A methionine lies midway along the first helix of the site, with a leucine near the start of that helix and a pair of glutamates toward its end. The target is a carrier domain-containing protein from Planctomycetota, and the sequence used here may be a single domain of it.

Target sequence: MGLDMTAFVMEIEETFGISIPDKDYQDLDTVGALSDYVARQYRVAEPDDVWQTVRRITSEHFNIPPAEIKPTSRWGEDLQIY

Starting minibinder, 80 residues: SEERHRLLRQLQRRFWHAILRLAKRYGVSRRLRKAAAKRLFAAALEINRALDAGEDVTEDEMIEVFSEAYDEIKRAFINQ

Modelled complex:
């Protein structure tokens, strides 16, 4: 996991007060998969509210317009985050 | 070195996950989680600057720096 990705995952974990073990994170290939994982752990908010927050953090952290980030967006292949 | 920077990131993640377990245990606010993240980042930055300057920072030395941050954070969580 690269430095930029480490900081991103930590921001997600801090925001929602959850832990994402590295072995679980490696299987979350899309932004939507990450959001779904977070929603299962952070049950205080509705899944759509979790999605909006995850999308916003992704957008801000990687400087990608929010409209370009979809649940099916793959980190590497679609967003060029390696 | 690339190997040392990779080790730094791995240790930072391990200590962060331990801190998140503490935060859950003590029921701390997001404000305290954010302060903890800042403190841990400062420790990581200290090590990263040393590595970028060409210093040979051993795994044990990295653990010592992160442990100091962890202990400070734990005390803050207990004293909230």
């Amino acid at each position: 996991m690269g430095l930029d990705m480490t900081a991103f995952v930590m921001e997600i974990e801090e925001t929602f007060g959850i832990s994402i073990p590295d072995k679980d994170y490696q299987d979350l290939d899309t932004v939507g998969a990450l959001s779904d994982y977070v929603a299962r752990q952070y049950r205080v908010a509705e899944p759509d509210d979790v999605w909006q927050t995850v999308r916003r953090i992704t957008s801000e952290h990687f400087n990608i317009p929010p409209a370009e980030i979809k649940p099916t967006s793959r980190w590497g292949e679609d967003l060029q985050i390696y | 070195s690339e190997e040392r920077h990779r080790l730094l990131r791995q240790l930072q993640r391990r200590f962060w996950h331990a801190i998140l377990r503490l935060a859950k245990r003590y029921g701390v606010s997001r404000r305290l989680r954010k302060a903890a993240a800042k403190r841990l980042f400062a420790a990581a930055l200290e090590i990263n600057r040393a590595l970028d300057a060409g210093e040979d920072v051993t795994e044990d030395e990295m653990i010592e720096v992160f442990s100091e941050a962890y202990d400070e954070i734990k005390r803050a969580f207990i004293n909230q």

Nothing here is measured, and all structures and effects on binding are computed predictions. Each design is made from the best binder so far, called the reference, and is compared with it. All changes are in the binder. The starting sequence, which has no reliable placement on the target, is the first reference.

Design 1 carries R13D in helix 1 and is predicted to bind more weakly than the reference. The change replaces a long, positive side chain with a short, negative one, which may be unfavorable against an acidic site. Neither binder is placed with confidence, however, so no particular contact can be blamed.

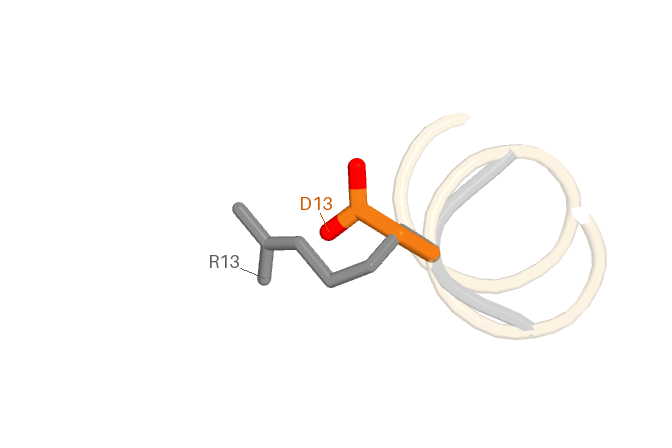
R13D, with the old binder laid onto the new pose, the old side chain gray and the new one orange; target residues, blue in close-ups, are too distant to be drawn here. The close-ups each come from a single predicted structure, whose polar contacts are dashed; the description keeps to bonds found in a majority of the models.

Design 2, W16R/R30Q, is also predicted to bind more weakly. It trades an aromatic ring in helix 1 for a positive charge and removes a positive charge from helix 2. The complex remains uncertain, and the effects of the two changes cannot be separated.

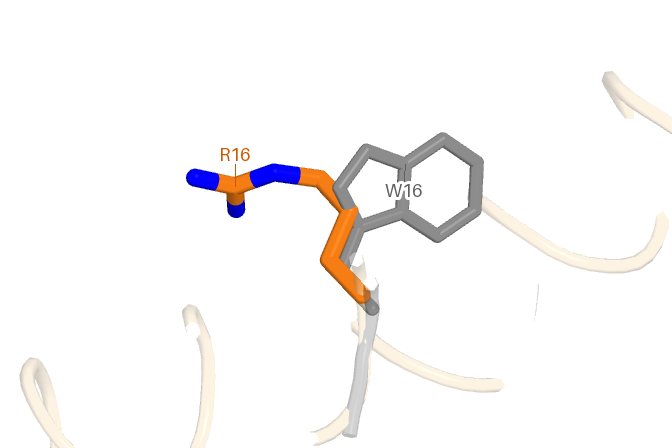
W16R, with the old binder laid onto the new pose and no target residue near enough to be drawn.

With R33Q in helix 2, design 3 gives weaker predicted binding. Glutamine can still donate hydrogen bonds, but it lacks the charge and reach of arginine. Without a dependable pose for either binder, any link between those properties and the result is tentative.

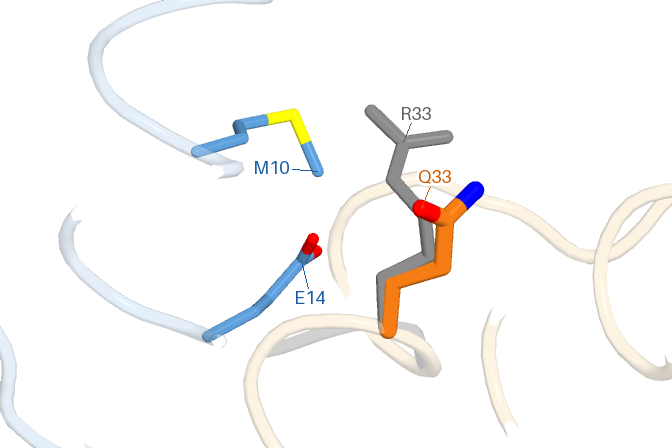
R33Q near target M10 and E14, with the old binder laid onto the new pose.

Design 4 combines R6E/F41Y and is predicted to bind more tightly. The binder now adopts a defined position on the target, although neither its E6 in helix 1 nor its Y41 in helix 2 makes a consistent contact there. The contacts therefore do not explain the gain, which could come from the charge reversal, the added hydroxyl or both. Both changes are carried forward, and design 4 becomes the reference.

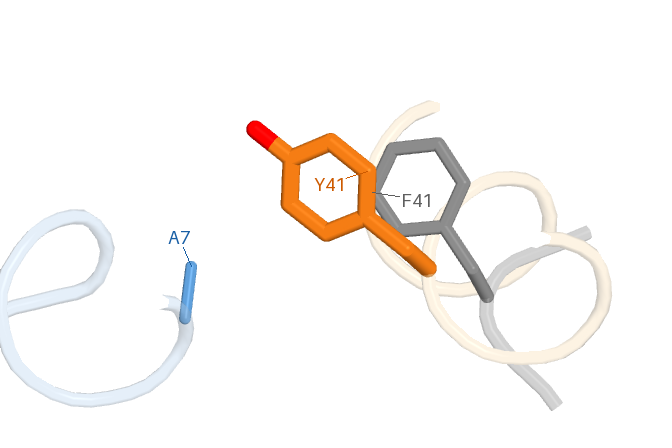
F41Y beside target A7.

For design 5, A37I, the prediction is weaker binding. In the reference, binder A37 in helix 2 only grazes target E14, and with isoleucine the placement becomes uncertain. A bulkier, β-branched side chain may be hard to accommodate where the two proteins approach closely.

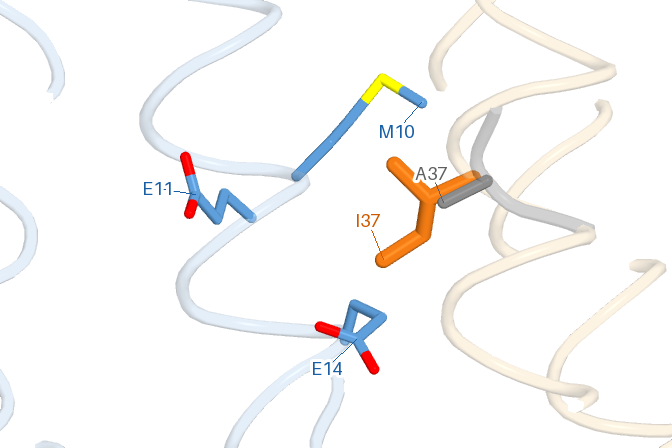
A37I with target M10, E11 and E14, the variant laid onto the reference pose.

Design 6 introduces L20R and is predicted to bind much more weakly. Binder L20, in helix 1, rests against target E13 and S19, whereas the arginine variant has no credible docked position. Although a glutamate is nearby, this spot appears to suit compact, nonpolar packing better than a long, charged side chain.

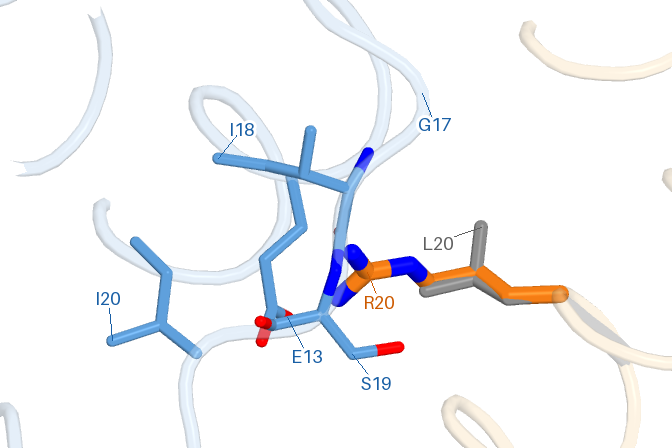
L20R with target E13 and G17 through I20, the variant superimposed on the reference pose.

The pair R9Y/L20R, design 7, is predicted to bind more weakly than the reference. It alters both binder R9, which lies against target L3 from helix 1, and binder L20, which meets target E13 and S19. The loss is smaller than with L20R alone, so the tyrosine may offset part of it, but the complex is too uncertain to show how.

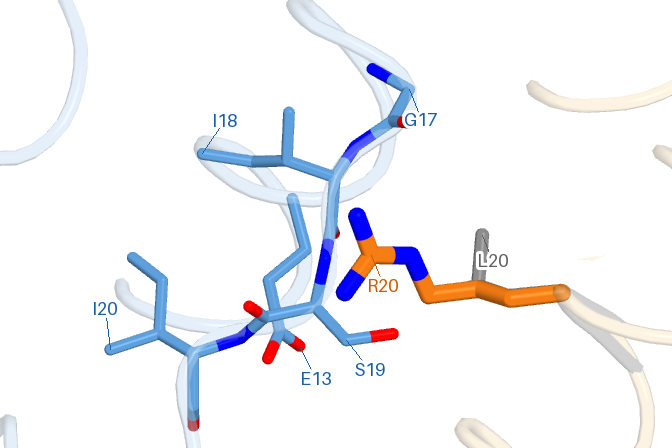
The L20R change of design 7 with target E13 and G17 through I20, laid onto the reference pose.

N48Y, in design 8, leaves predicted binding about the same. Neither asparagine nor tyrosine at this helix 2 position keeps a stable contact with the target, which probably explains why the larger ring is tolerated. The change is not retained, and design 4 remains the reference.

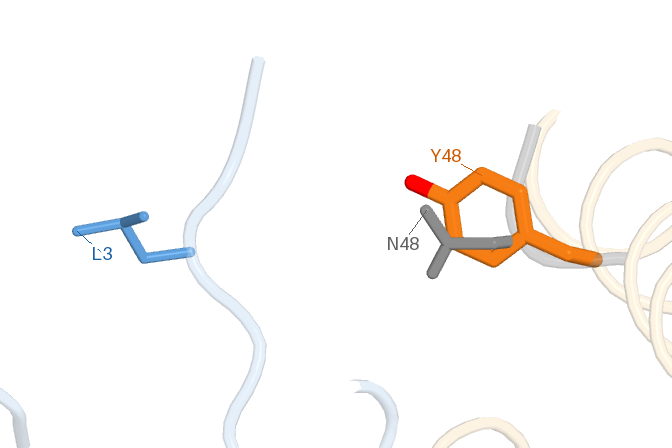
N48Y near target L3.

Design 9, R13G/R33K, is predicted to bind far more weakly, and its placement is unresolved. In the reference, binder R13 forms salt bridges with target E13 and D22, donates a hydrogen bond to the backbone of target I20 and lies against target T6. Binder R33 hydrogen-bonds to the backbone of target E14 and T15 and rests on target G17. Glycine removes a whole side chain and tends to destabilize helices, while lysine keeps the charge but lacks arginine's branched hydrogen-bonding group. Either change could account for the loss.

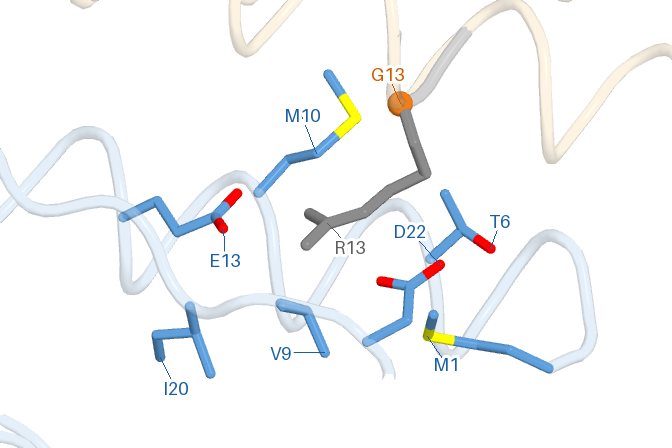
R13G among target residues including T6, E13, I20 and D22, the variant laid onto the reference pose.

Design 10 applies R33Q to the current reference, and predicted binding is much weaker. The hydrogen bonds from binder R33 to the backbone of target E14 and T15, and its packing against target G17, give way to an uncertain complex. These target residues lie where a helix ends and exposes its carbonyl oxygens, a favorable setting for a positive group. The shorter, neutral glutamine probably cannot cap this helix end as well, in keeping with design 3.

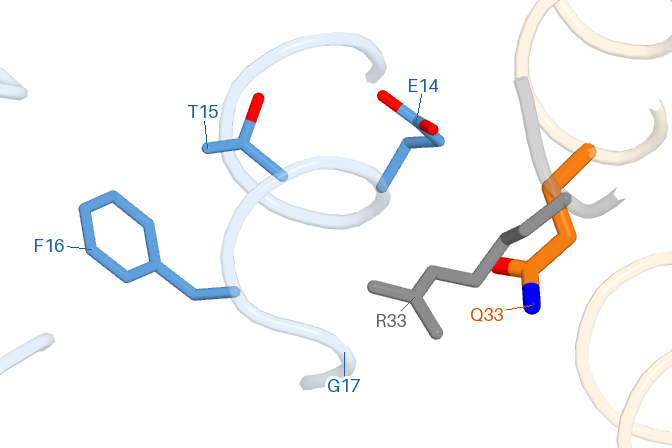
R33Q with target E14, T15, F16 and G17.

Design 11 carries Q12F in helix 1 and is predicted to bind much more tightly. Binder Q12 touches only target M10, whereas the phenylalanine spans target L3, T6 and M10. Elsewhere, binder A37 and L40 come into contact with target M10, and binder H17 with target S19. The likely reason for the gain is that a hydrophobic side chain covers this largely nonpolar helix face better than a polar amide does. Design 11 becomes the reference.

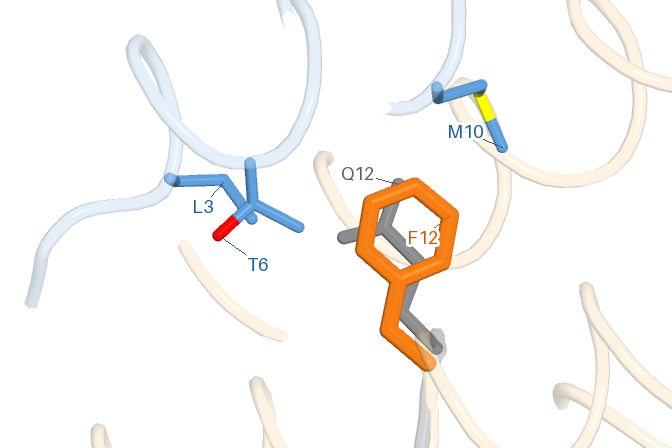
Q12F with target L3, T6 and M10.

Much weaker binding is predicted for design 12, F12Q/A37L. Binder position 12 again reaches only target M10, while L37 adds target E11 to the M10 and E14 contacts that alanine makes. Binder R13 gains packing with target M10, and binder R33 gains a salt bridge to target E14 but loses its hydrogen bond to the T15 backbone. Binder H17 and L40 part from target S19 and M10, respectively. Undoing the change of design 11 plausibly explains much of the decline, and the leucine's share is not isolated. New contacts alone evidently do not guarantee a better design.

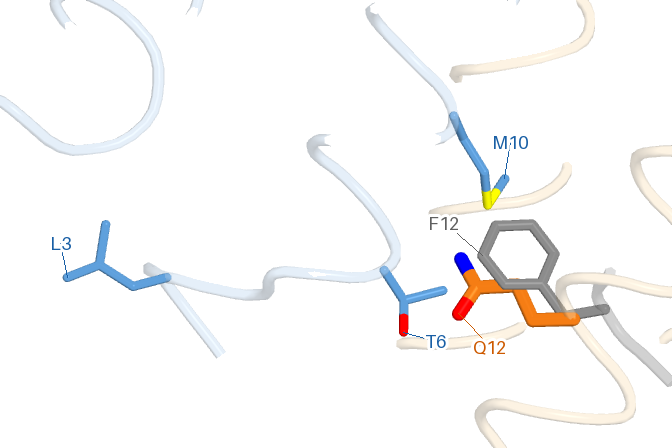
The F12Q change of design 12 beside target L3, T6 and M10.

A44E makes design 13, which is predicted to bind far more weakly. Binder A44 in helix 2 makes only glancing contact with target L3, and the glutamate variant cannot be positioned reliably. A larger, negative side chain is probably a poor neighbor for that leucine, especially on a target that is already acidic.

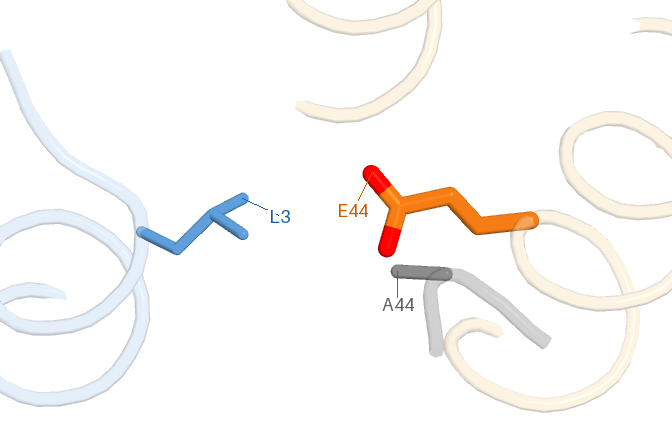
A44E beside target L3.

Design 14, R9L, is predicted to bind more weakly. In the current reference, binder R9 lies against target M1 and T6 and forms a salt bridge with target D22. Leucine instead contacts target G2 and L3. Binder H17 also loses its packing with target S19, as do binder A37 and L40 with target M10. The new nonpolar contact apparently does not make up for arginine's reach and polar interactions.

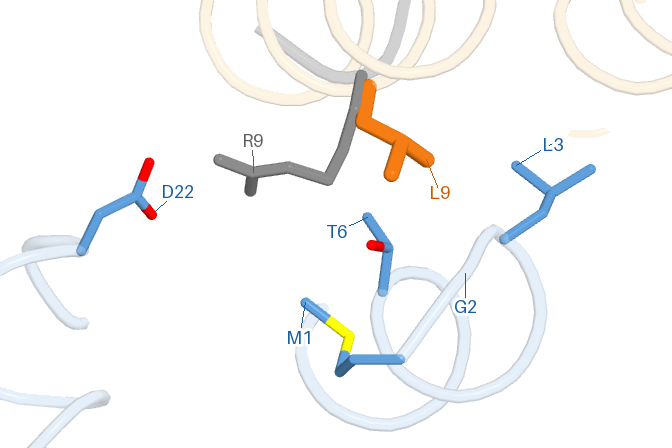
R9L with target M1, G2, L3, T6 and D22.

With H17I in helix 1, design 15 is expected to bind much more weakly. Binder H17 hydrogen-bonds to target E13 and sits against target S19, while the isoleucine variant has no well-defined pose. Isoleucine cannot supply that hydrogen bond and may leave the carboxylate facing a nonpolar group.

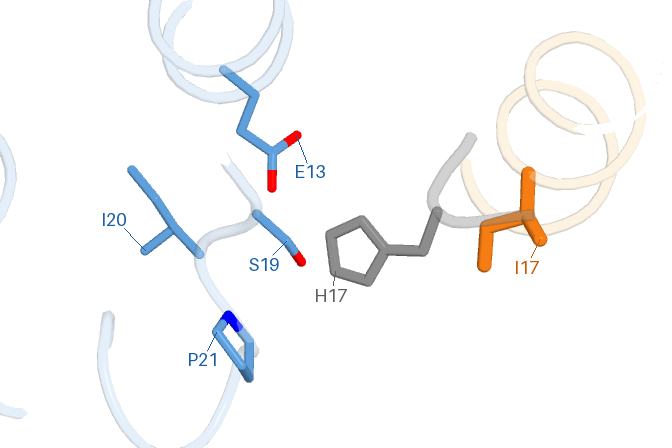
H17I with target E13, S19, I20 and P21.

Design 16 carries R30K in helix 2 and is predicted to bind far more weakly. Binder R30 forms a salt bridge with target E14, and it both hydrogen-bonds to and packs against target T15. Lysine merely brushes E14. Binder H17 and L20 also lose their packing with target S19, and binder R33 its hydrogen bond to the target T15 backbone. Because the charge is unchanged, the result points to the length and hydrogen-bonding geometry of arginine.

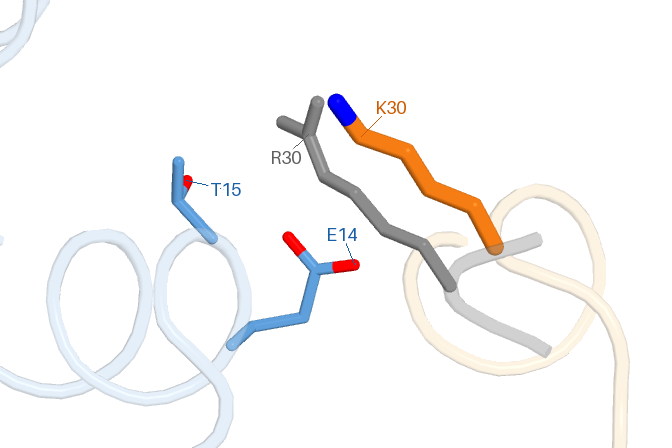
R30K with target E14 and T15.

For F12L, design 17, the prediction is tighter binding. Leucine keeps the contacts with target T6 and M10 but gives up the one with target L3, whose backbone now forms a hydrogen bond with binder Y41. Binder A37 and L40 no longer pack against target M10, so those contacts appear dispensable. The smaller side chain may preserve the hydrophobic cover that glutamine lacks while letting the tyrosine settle against the target. Design 17 becomes the reference.

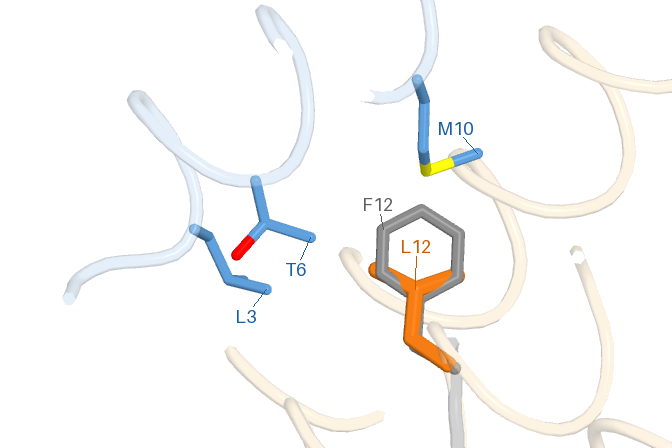
F12L with target L3, T6 and M10.

Design 18, E6A, is predicted to bind more weakly and is not retained. Binder E6 has only marginal contact with target M1, and alanine has no persistent partner. This small difference in contacts does not explain the result.

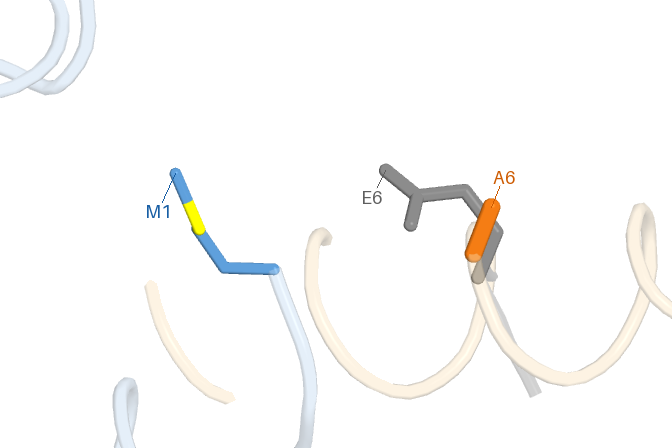
E6A near target M1.

The best binder overall is design 17, which differs from the start by R6E/Q12L/F41Y. It is predicted to bind much more tightly than the starting sequence, and its interface is modelled with confidence.

Final sequence: SEERHELLRQLLRRFWHAILRLAKRYGVSRRLRKAAAKRLYAAALEINRALDAGEDVTEDEMIEVFSEAYDEIKRAFINQ

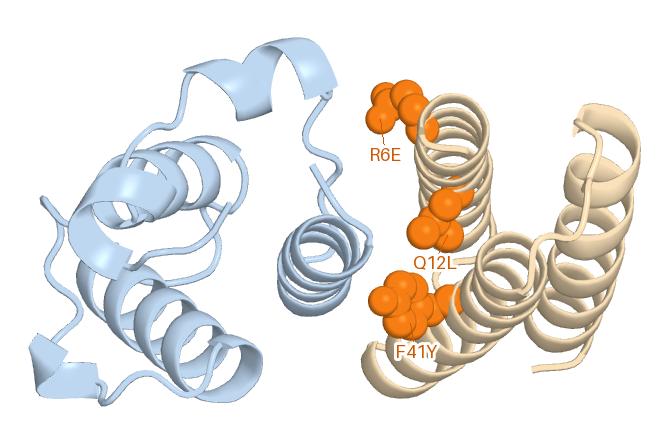
The whole final complex, with the target pale blue, the binder pale orange and the side chains changed by R6E/Q12L/F41Y shown as orange spheres.

The predictions favor a binder that covers the nonpolar face formed by target L3, T6, A7 and M10 and supplies hydrogen-bond donors to the acidic groups and exposed backbone around it. Binder position 12 does best with a hydrophobic side chain, with leucine ahead of phenylalanine and phenylalanine far ahead of glutamine. Binder Y41 packs against target L3 and A7 and hydrogen-bonds to the L3 backbone, while binder W16 covers target M10 and E14 and hydrogen-bonds to target E13. Neither aromatic residue is tested alone.

On the polar side, the predictions favor arginine at binder positions 30 and 33, facing the helix end at target E14 and T15. They also favor histidine at position 17 to bond with target E13, and leucine at position 20 to pack beside it. Binder R13 bridges target E13 and D22, although its individual contribution is less certain. Binder R9, which bonds to the target M1 backbone in the final complex, is preferred to leucine, and binder E6 is preferred to alanine for reasons the contacts leave open.

The changes to avoid are shortening the interface arginines, even to lysine at position 30, removing the hydrogen bond at position 17, and placing arginine at position 20 or glutamate at position 44. At binder positions 37 and 44, where contact with the target is light, the predictions favor keeping the small alanines.